# Shaping a nanobody against a bacterial DUF4188 protein

The target is a bacterial DUF4188 domain-containing protein.

Target sequence: MVKNICYNQNMFIHVVLFEVKPGEVAKYRKDSLMWARHTKKAGGFAAYHTMKRYGFKDQYASVYQWAKKSDHDRFMRKYHDWLVAKSKAKVKVLGYYNLKAIDGLENNC

Starting nanobody, numbered sequentially along its chain: QVQLQESGGGLVQAGGSLRLSCAASGYISGIRLTAWYRQAPGKEREFVAAINKDGILFYADSVKGRFTISRDNAKNTVYLQMNSLKPEDTAVYYCAAIKRTGTIYNTYWGQGTQVTVSS

Backbone model:
């Protein structure tokens, strides 16, 4: 049976949810873009967004989209600790969410 | 919890060499990366070089080809070999270590060591 698939079936989303105090937001946004620029050069990178969480004070998410989980894992194995060392914002990690697409509809399909 | 002791700084002529050491002691289990930073008067502290737990090396563009970072695990010591030194390398050099305990990352800093490169 042939499925009519209009999305990347291996798409992987890595989300880090943060509490970021107001005095740290400018540094957090700069750190986030520095991380994103490195991920943009990596194989399998699809998209990055820094997001503010509606309905919660001082909460932001860094959202990375990859072609597949192994692309994310390979990048993180090499670069994670170095990019942490280059980061300046004092932030609190509230959660990590590692998500694979299981269904999808995309506009430009 | 982690103490970092730098040594090996000093005065050297341009074109010369120095080797900096960063000895780690205390609760050093969980160190994932050790790095060198430098700060010249009136300037922001800048990244120089790093070595991660897997031995992967990172260098600032301004020092590539001249500086080499290495590690002696038996001595819990990270080295920065600085060759072909230039007056613009003059700075206080700081060692930093990133340690992970569970889900928490902490950065530990040494006191710094002065490197002065004269013309």
């Amino acid at each position: 049976m042939v499925k009519n698939i209009c999305y990347n079936q291996n798409m992987f989303i890595h989300v880090v949810l943060f509490e970021v105090k107001p005095g740290e937001v400018a540094k957090y946004r700069k750190d986030s873009l520095m991380w994103a620029r490195h991920t943009k050069k990596a194989g399998g990178f699809a998209a990055y967004h820094t997001m503010k969480r509606y309905g919660f004070k001082d909460q932001y998410a860094s959202v990375y989209q990859w072609a597949k989980k192994s692309d994310h894992d390979r990048f993180m194995r090499k670069y994670h600790d170095w990019l942490v060392a280059k980061s300046k914002a004092k932030v609190k990690v509230l959660g990590y969410y590692n998500l694979k697409a299981i269904d999808g509809l995309e506009n430009n399909c | 919890q982690v103490q970092l002791q730098e040594s090996g700084g000093g005065l050297v002529q341009a074109g010369g060499s120095l080797r900096l050491s960063c000895a780690a002691s205390g609760y050093i289990s969980g160190i994932r990366l050790t790095a060198w930073y430098r700060q010249a008067p009136g300037k922001e502290r800048e990244f120089v070089a790093a070595i991660n737990k897997d031995g992967i090396l990172f260098y600032a563009d301004s020092v590539k080809g001249r500086f080499t970072i290495s590690r002696d695990n038996a001595k819990n010591t990270v080295y920065l070999q600085m060759n072909s030194l230039k007056p613009e390398d003059t700075a206080v050099y700081y060692c930093a270590a990133i340690k992970r305990t569970g889900t928490i990352y902490n950065t530990y800093w040494g006191q710094g060591t002065q490197v002065t490169v004269s013309s």

All structures and binding effects here are computed, and it would take experiments to confirm them.

## CDR3 position 98

The way I see it, p.Ile98Leu is a predicted gain for binding over the starting design. In the binder's CDR3 loop, Ile98 rests against target Ala85, whereas Leu98 lies against target Asp81 and Val84. Leucine branches farther from the backbone, which may suit this stretch of helix better. A hydrogen bond from binder Tyr37 to the backbone of target Ala85 disappears, yet the mutant becomes the running best.

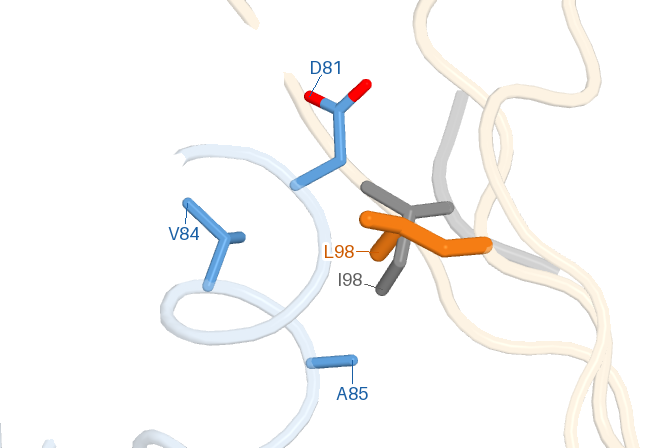
In this view of p.Ile98Leu, the old side chain is gray, the new one orange, and target Asp81, Val84 and Ala85 blue. The close-ups each come from a single predicted structure, whose polar contacts are dashed; the discussion ignores those that don't recur across predictions.

If I had to sum up the prediction for p.Leu98Lys in two words, they'd be "far worse." Leucine fits against target Asp81 and Val84, but with lysine the binder has no reliable placement. A positive charge near an aspartate sounds attractive, though the cost of burying it beside a valine probably dominates. Leu98 stays.

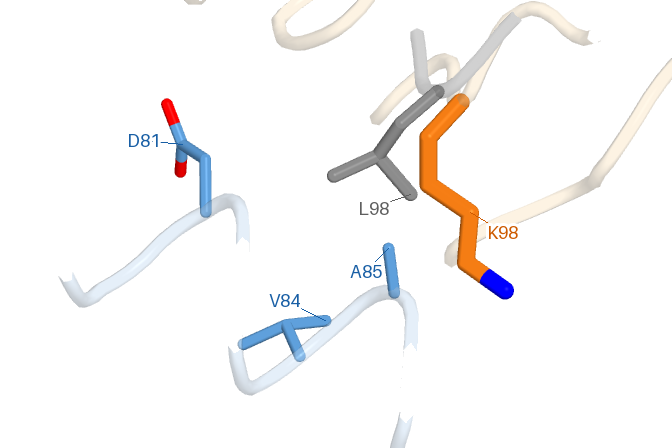
The p.Leu98Lys mutation is shown with target Asp81, Val84 and Ala85.

## CDR2, from target Trp82 to Arg77

So here's the deal with the p.Ala50Val + p.Phe58Leu variant: it is predicted to bind much worse. Binder position 50 only grazes target Trp82 either way, and Leu58 keeps the phenylalanine's target partners, Lys78, Tyr79 and Trp82. However, the binder shifts, and its Tyr105 loses contact with target His80. Either the missing ring or the added bulk at 50 could be responsible, and neither mutation is kept.

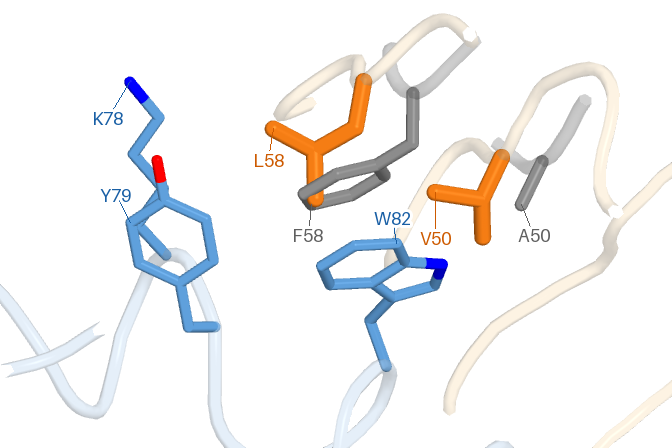
Here p.Ala50Val + p.Phe58Leu appears beside target Lys78, Tyr79 and Trp82.

The binder with p.Phe58Trp is a far weaker predicted hit than the running best. Tryptophan meets the same target residues as phenylalanine, Lys78, Tyr79 and Trp82, so the contacts don't explain the drop. Perhaps the larger ring fits less comfortably among them. Phe58 remains.

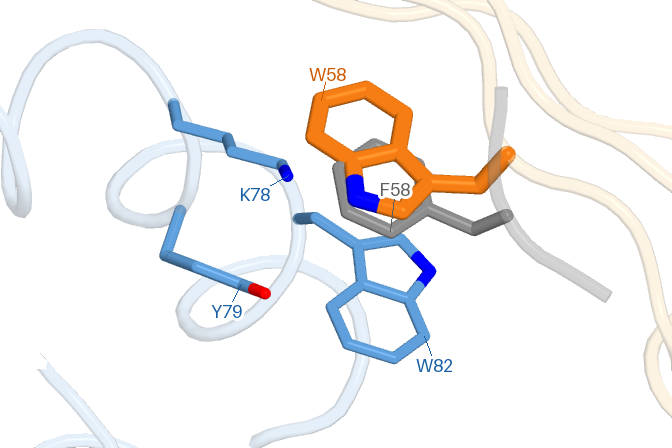
Target Lys78, Tyr79 and Trp82 are drawn around p.Phe58Trp.

Carrying p.Asp54Tyr + p.Lys99Val, the binder improves on the running best in modelled binding. Binder Asp54 hardly reaches target Arg77, while Tyr54 lies against it, and binder Asn52 gains a hydrogen bond to that arginine's backbone. Position 99 in CDR3 has no lasting target contact before or after. Aromatic rings pair well with arginine, making the tyrosine a plausible contributor, but the two mutations are not tested separately. Both go forward.

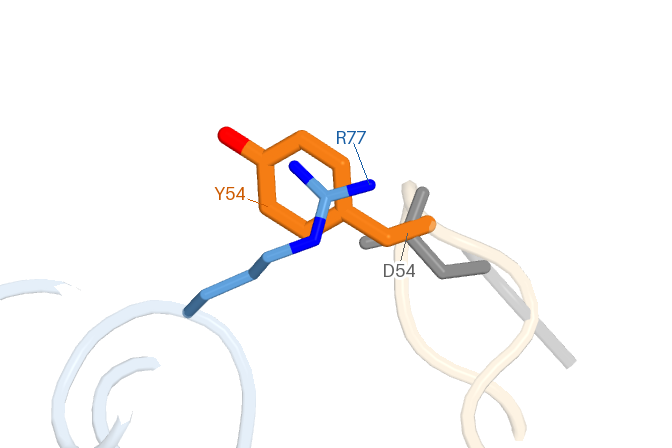
The p.Asp54Tyr mutation is shown next to target Arg77.

## The three loops along the target helix

The p.Leu33Lys + p.Ile56Asn variant shows sharply reduced binding in the prediction. In the running best, CDR1's Leu33 touches target Asp81 and Trp82, and CDR2's Ile56 leans on target Lys78. With both made polar, no dependable bound arrangement emerges. Lost hydrophobic packing is a reasonable guess, and the pair is dropped.

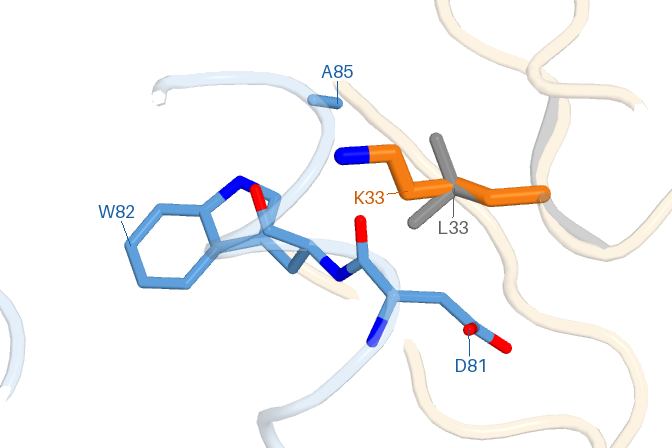
The variant with p.Leu33Lys is laid onto the earlier design's pose, beside target Asp81, Trp82 and Ala85.

The way I see it, p.Asn52Asp + p.Tyr54Trp is a loss for predicted binding. Binder Asn52 hydrogen-bonds to the backbone of target Arg77 and Lys78, whereas Asp52 only brushes Lys78. Aspartate lacks asparagine's hydrogen-bond donor, which may explain that change. Binder Trp54 also fails to hold the tyrosine's contact with Arg77, so either mutation could contribute. Neither is retained.

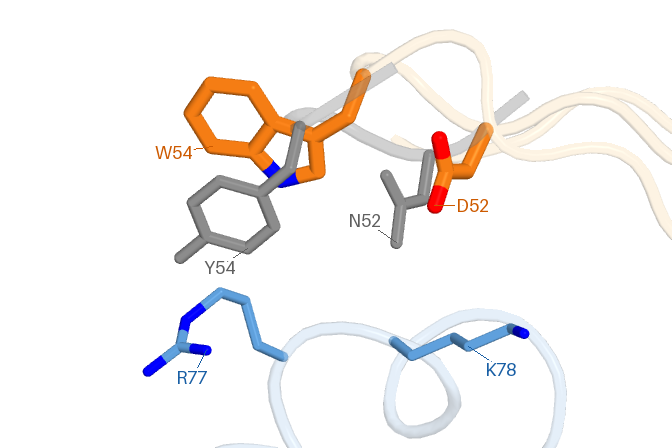
This close-up shows p.Asn52Asp + p.Tyr54Trp with target Arg77 and Lys78.

If I had to sum up p.Ile56Gln + p.Leu98His, the computed verdict would be "much worse." Binder Gln56 still rests on target Lys78, as isoleucine does. Binder Leu98, which in the current running best spans target Asp81, Val84 and Ala85, gives way to a histidine touching only Ala85. Both replacements are more polar and may cover the helix less well. The running best stands.

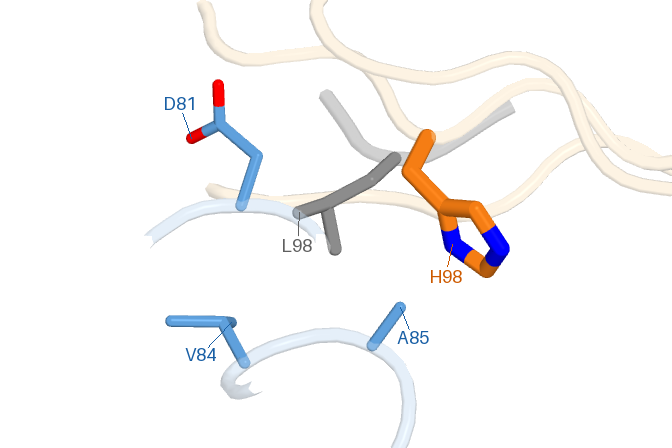
Target Asp81, Val84 and Ala85 accompany p.Leu98His.

So here's the deal with p.Tyr105Leu: it is expected to bind the target worse. CDR3's Tyr105 lies across target His80 and Val84, and leucine makes only glancing contact with them. Hydrophobicity alone seems insufficient without the ring's reach and flat face, so the tyrosine stays.

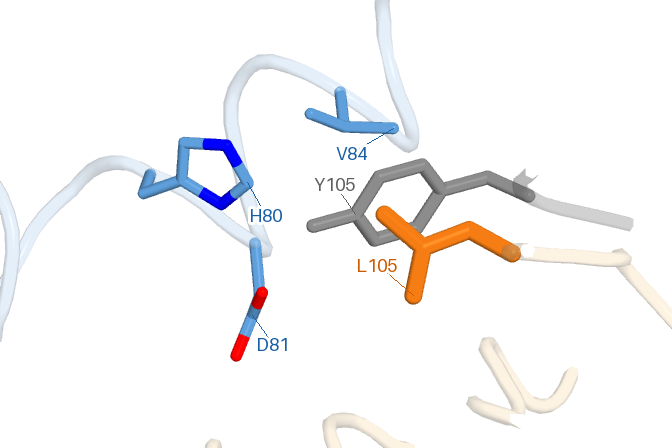
The p.Tyr105Leu mutation appears with target His80, Asp81 and Val84.

The binder with p.Leu33His is a weaker computed hit than the running best. Histidine keeps the leucine's contact with target Trp82 but gives up Asp81, and binder Asn52 loses its hydrogen bond to the backbone of target Lys78. This suggests that a poorer fit in CDR1 can unsettle CDR2 as well. Leu33 is retained.

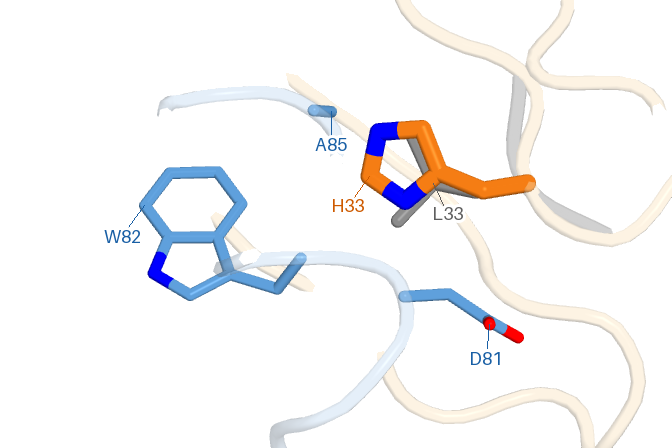
Here p.Leu33His is drawn with target Asp81, Trp82 and Ala85.

## Around target Asp81 and Trp82

Carrying p.Arg32Glu + p.Leu98Phe, the binder is severely impaired in predicted binding relative to the running best. Binder Arg32 normally forms a salt bridge with target Asp81, while Leu98 covers target Asp81, Val84 and Ala85. The mutant cannot be placed with any certainty. Charge repulsion at 32 and crowding at 98 are both plausible causes, and both mutations are discarded.

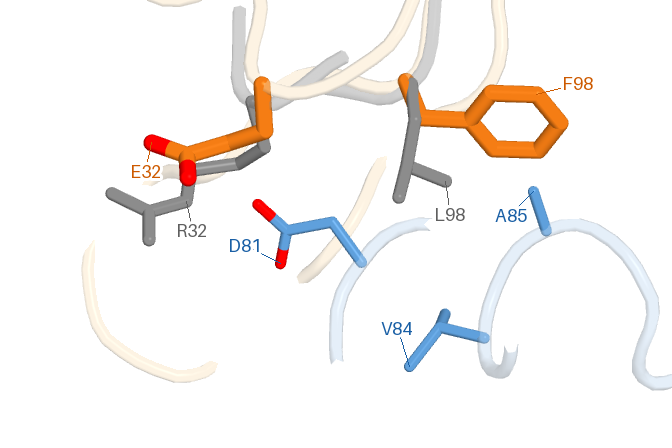
The p.Arg32Glu + p.Leu98Phe pair is shown with target Asp81, Val84 and Ala85.

The p.Phe58Trp + p.Tyr105Lys variant shows greatly reduced modelled binding. It replaces the binder ring that meets target Lys78, Tyr79 and Trp82 along with the one that meets His80 and Val84, and no trustworthy complex results. Trp58 is already very costly alone, so this says little about the lysine. Neither goes forward.

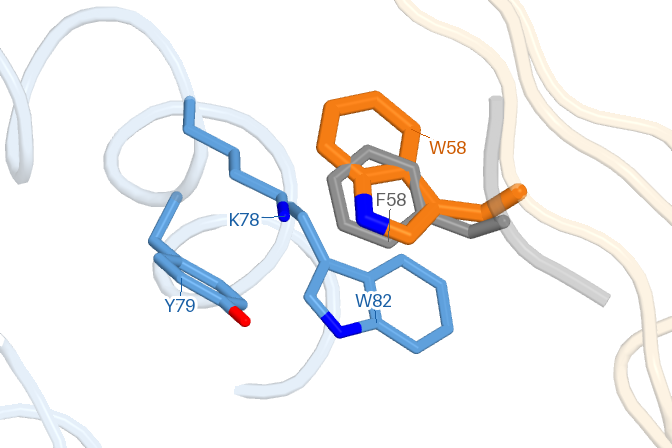
This view shows p.Phe58Trp among target Lys78, Tyr79 and Trp82.

The way I see it, p.Arg32Tyr + p.Leu33Asn is a large predicted loss. Tyrosine cannot reproduce binder Arg32's salt bridge to target Asp81, and asparagine offers less nonpolar surface than Leu33 presents to target Asp81 and Trp82. The mutant's position on the target is unresolved, so these explanations remain inferences. CDR1 stays as it is.

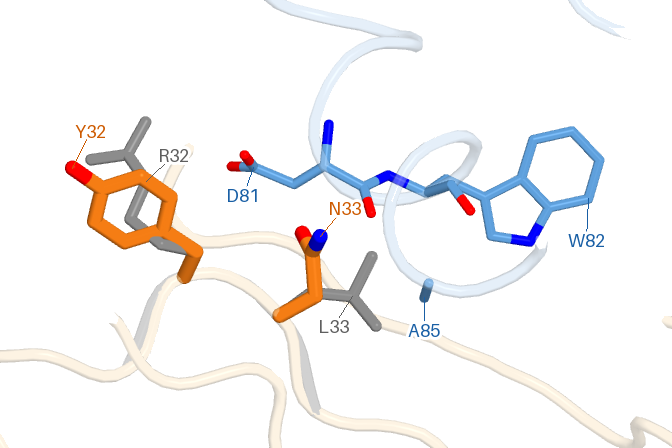
The p.Arg32Tyr + p.Leu33Asn variant is overlaid on the earlier design's pose, with target Asp81, Trp82 and Ala85.

## The CDR2 and CDR3 flanks

If I had to sum up the prediction for p.Ile56Phe + p.Ile104Thr in a word, it'd be "better." Binder Ile56 touches only target Lys78, while Phe56 reaches Arg77 too. The long side chains of these basic residues offer hydrocarbon surface that a broad ring can cover. Binder position 104 makes no persistent target contact in either form, though an indirect contribution cannot be excluded. Both mutations join the running best.

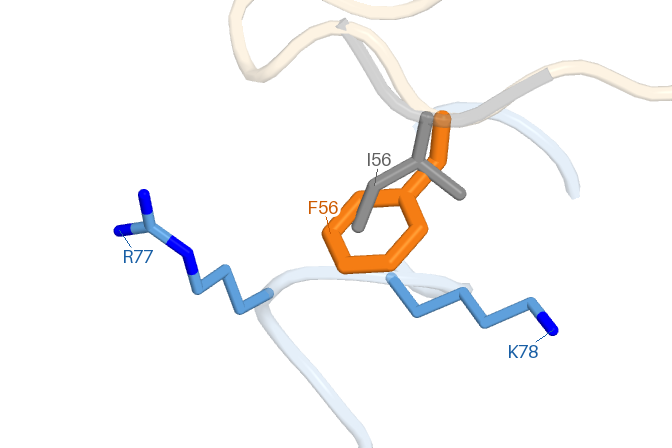
The p.Ile56Phe mutation is drawn beside target Arg77 and Lys78.

So here's the deal with the p.Tyr105Glu variant: its computed binding is worse. The binder trades a ring resting on target His80 and Val84 for a negative charge near target Asp81. Lost packing and repulsion probably both count against it, and Tyr105 remains.

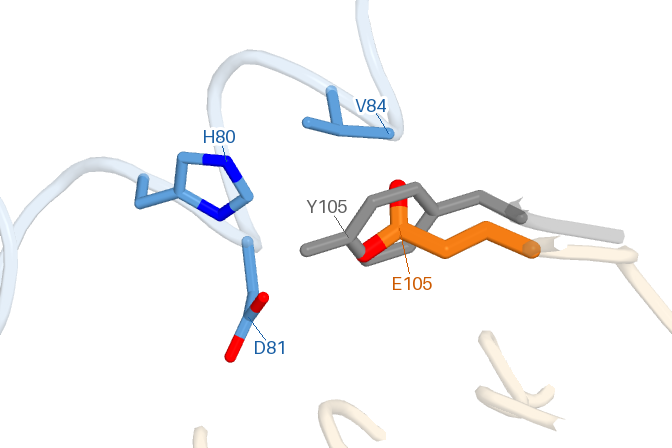
Target His80, Asp81 and Val84 are shown with p.Tyr105Glu.

The binder with p.Leu33Ile + p.Tyr105Thr is predicted to be a much weaker hit than the running best. Ile33 preserves the contacts with target Asp81 and Trp82, but the short Thr105 loses target His80 and scarcely reaches Val84. Binder Leu98 picks up target Ala85, a contact absent from the current running best. The missing ring likely matters, although isoleucine's different branching may also hurt. The pair is set aside.

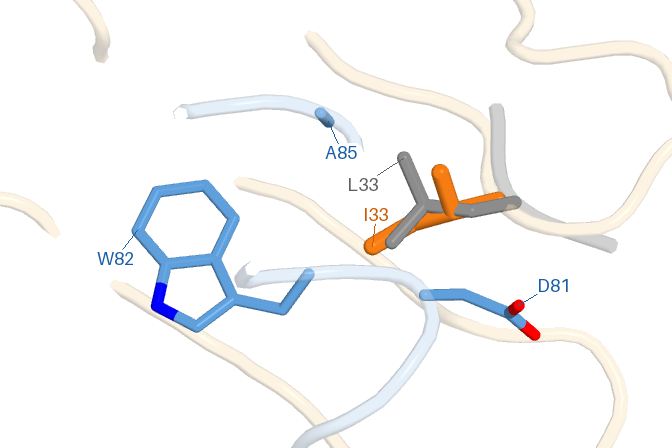
Here p.Leu33Ile appears with target Asp81, Trp82 and Ala85.

## The binder's aromatic side chains

Carrying p.Tyr54Phe + p.Phe58Tyr, the binder falls behind the running best in expected binding. Phe54 still sits against target Arg77. Tyr58 keeps target Trp82 and hydrogen-bonds to the Lys78 backbone, but gives up packing against Lys78 and Tyr79. Meanwhile, binder Asn52 loses its own bond to that backbone, and Leu98 gains target Ala85. The new hydrogen bond may merely displace an existing one, and neither mutation is kept.

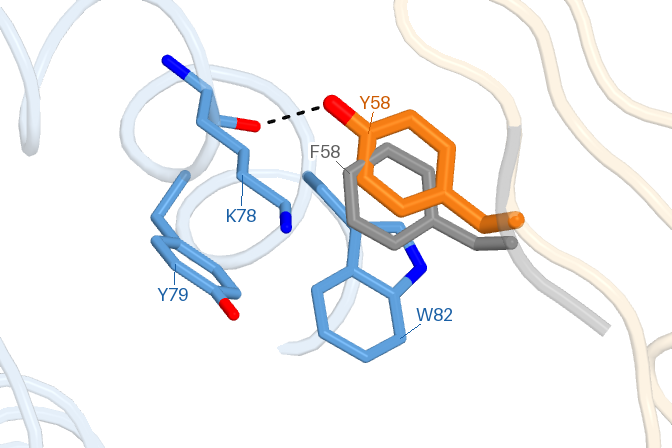
The p.Phe58Tyr mutation is shown among target Lys78, Tyr79 and Trp82.

The p.Phe58Met + p.Leu98Val variant shows far lower predicted binding. Met58 still meets target Lys78, Tyr79 and Trp82, while position 98 moves from target Asp81 and Val84 to Val84 and Ala85. A flexible chain may substitute poorly for a ring, and valine may be too short, but their effects cannot be separated. Both are left behind.

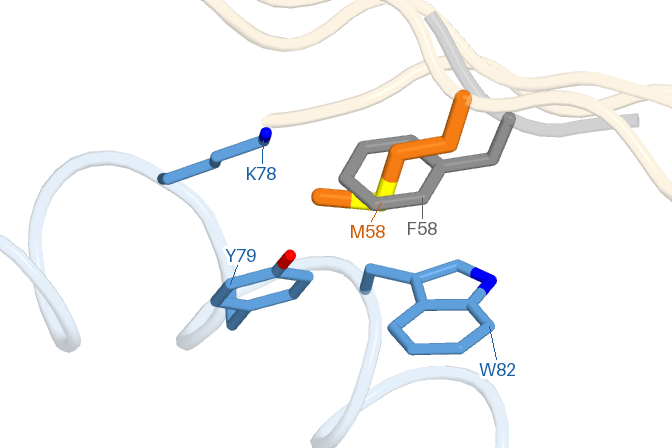
Target Lys78, Tyr79 and Trp82 are drawn with p.Phe58Met.

The way I see it, p.Tyr54Trp + p.Tyr105Lys is a loss for modelled binding. Here Trp54 maintains the contact with target Arg77, while Lys105 keeps target Val84 but loses His80. That fits a preference for tyrosine at 105, though the tryptophan may share the blame. The running best is unchanged.

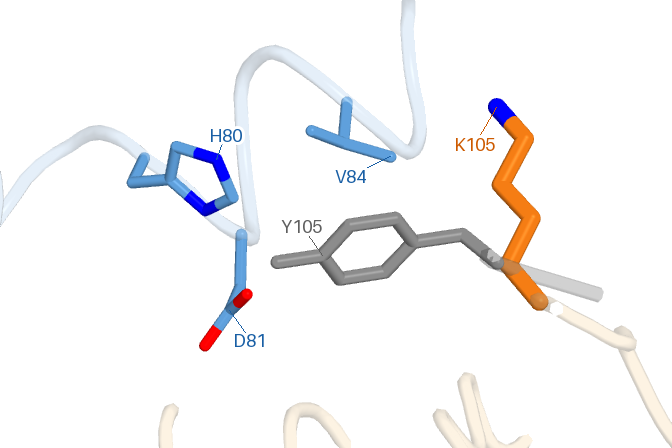
This close-up shows p.Tyr105Lys with target His80, Asp81 and Val84.

## The whole interface

The best design in the series carries p.Asp54Tyr + p.Ile56Phe + p.Ile98Leu + p.Lys99Val + p.Ile104Thr. It is predicted to bind far better than the start, and its interface is modelled with confidence.

Final sequence: QVQLQESGGGLVQAGGSLRLSCAASGYISGIRLTAWYRQAPGKEREFVAAINKYGFLFYADSVKGRFTISRDNAKNTVYLQMNSLKPEDTAVYYCAALVRTGTTYNTYWGQGTQVTVSS

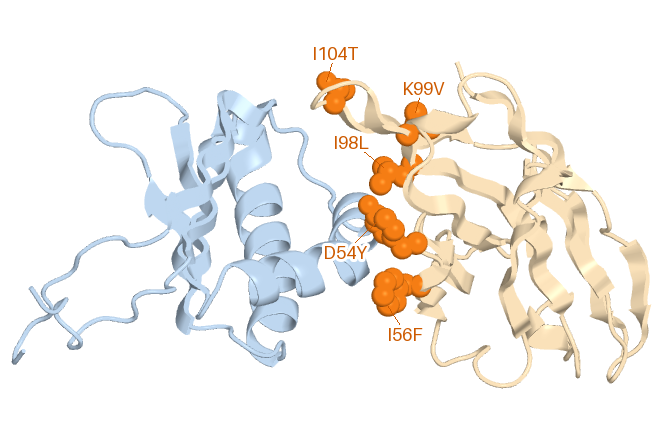
The final complex shows the target in pale blue and the binder in pale orange, with side chains that differ from the start as orange spheres.

The predictions favor a binder that covers the target's helical stretch from Arg77 to Ala85 with closely fitted aromatic and aliphatic side chains. In CDR2, that means Tyr54 and Phe56 against target Arg77 and Lys78, with Asn52 bonding to the backbone there. At binder position 58, facing target Lys78, Tyr79 and Trp82, they favor plain phenylalanine. Framework Phe47 also touches Trp82 but is never varied.

Farther along the helix, they favor the positive charge of binder Arg32 at target Asp81, leucine at 33 against Asp81 and Trp82, leucine at 98 against Asp81 and Val84, and tyrosine at 105 across His80 and Val84.

They disfavor polar or charged replacements for those leucines, acidic side chains near target Asp81, tryptophan at 58 and loss of the ring at 105. Several of these preferences rest on paired mutations, but shape appears to matter throughout: a side chain can keep all its target neighbors and still lower predicted binding.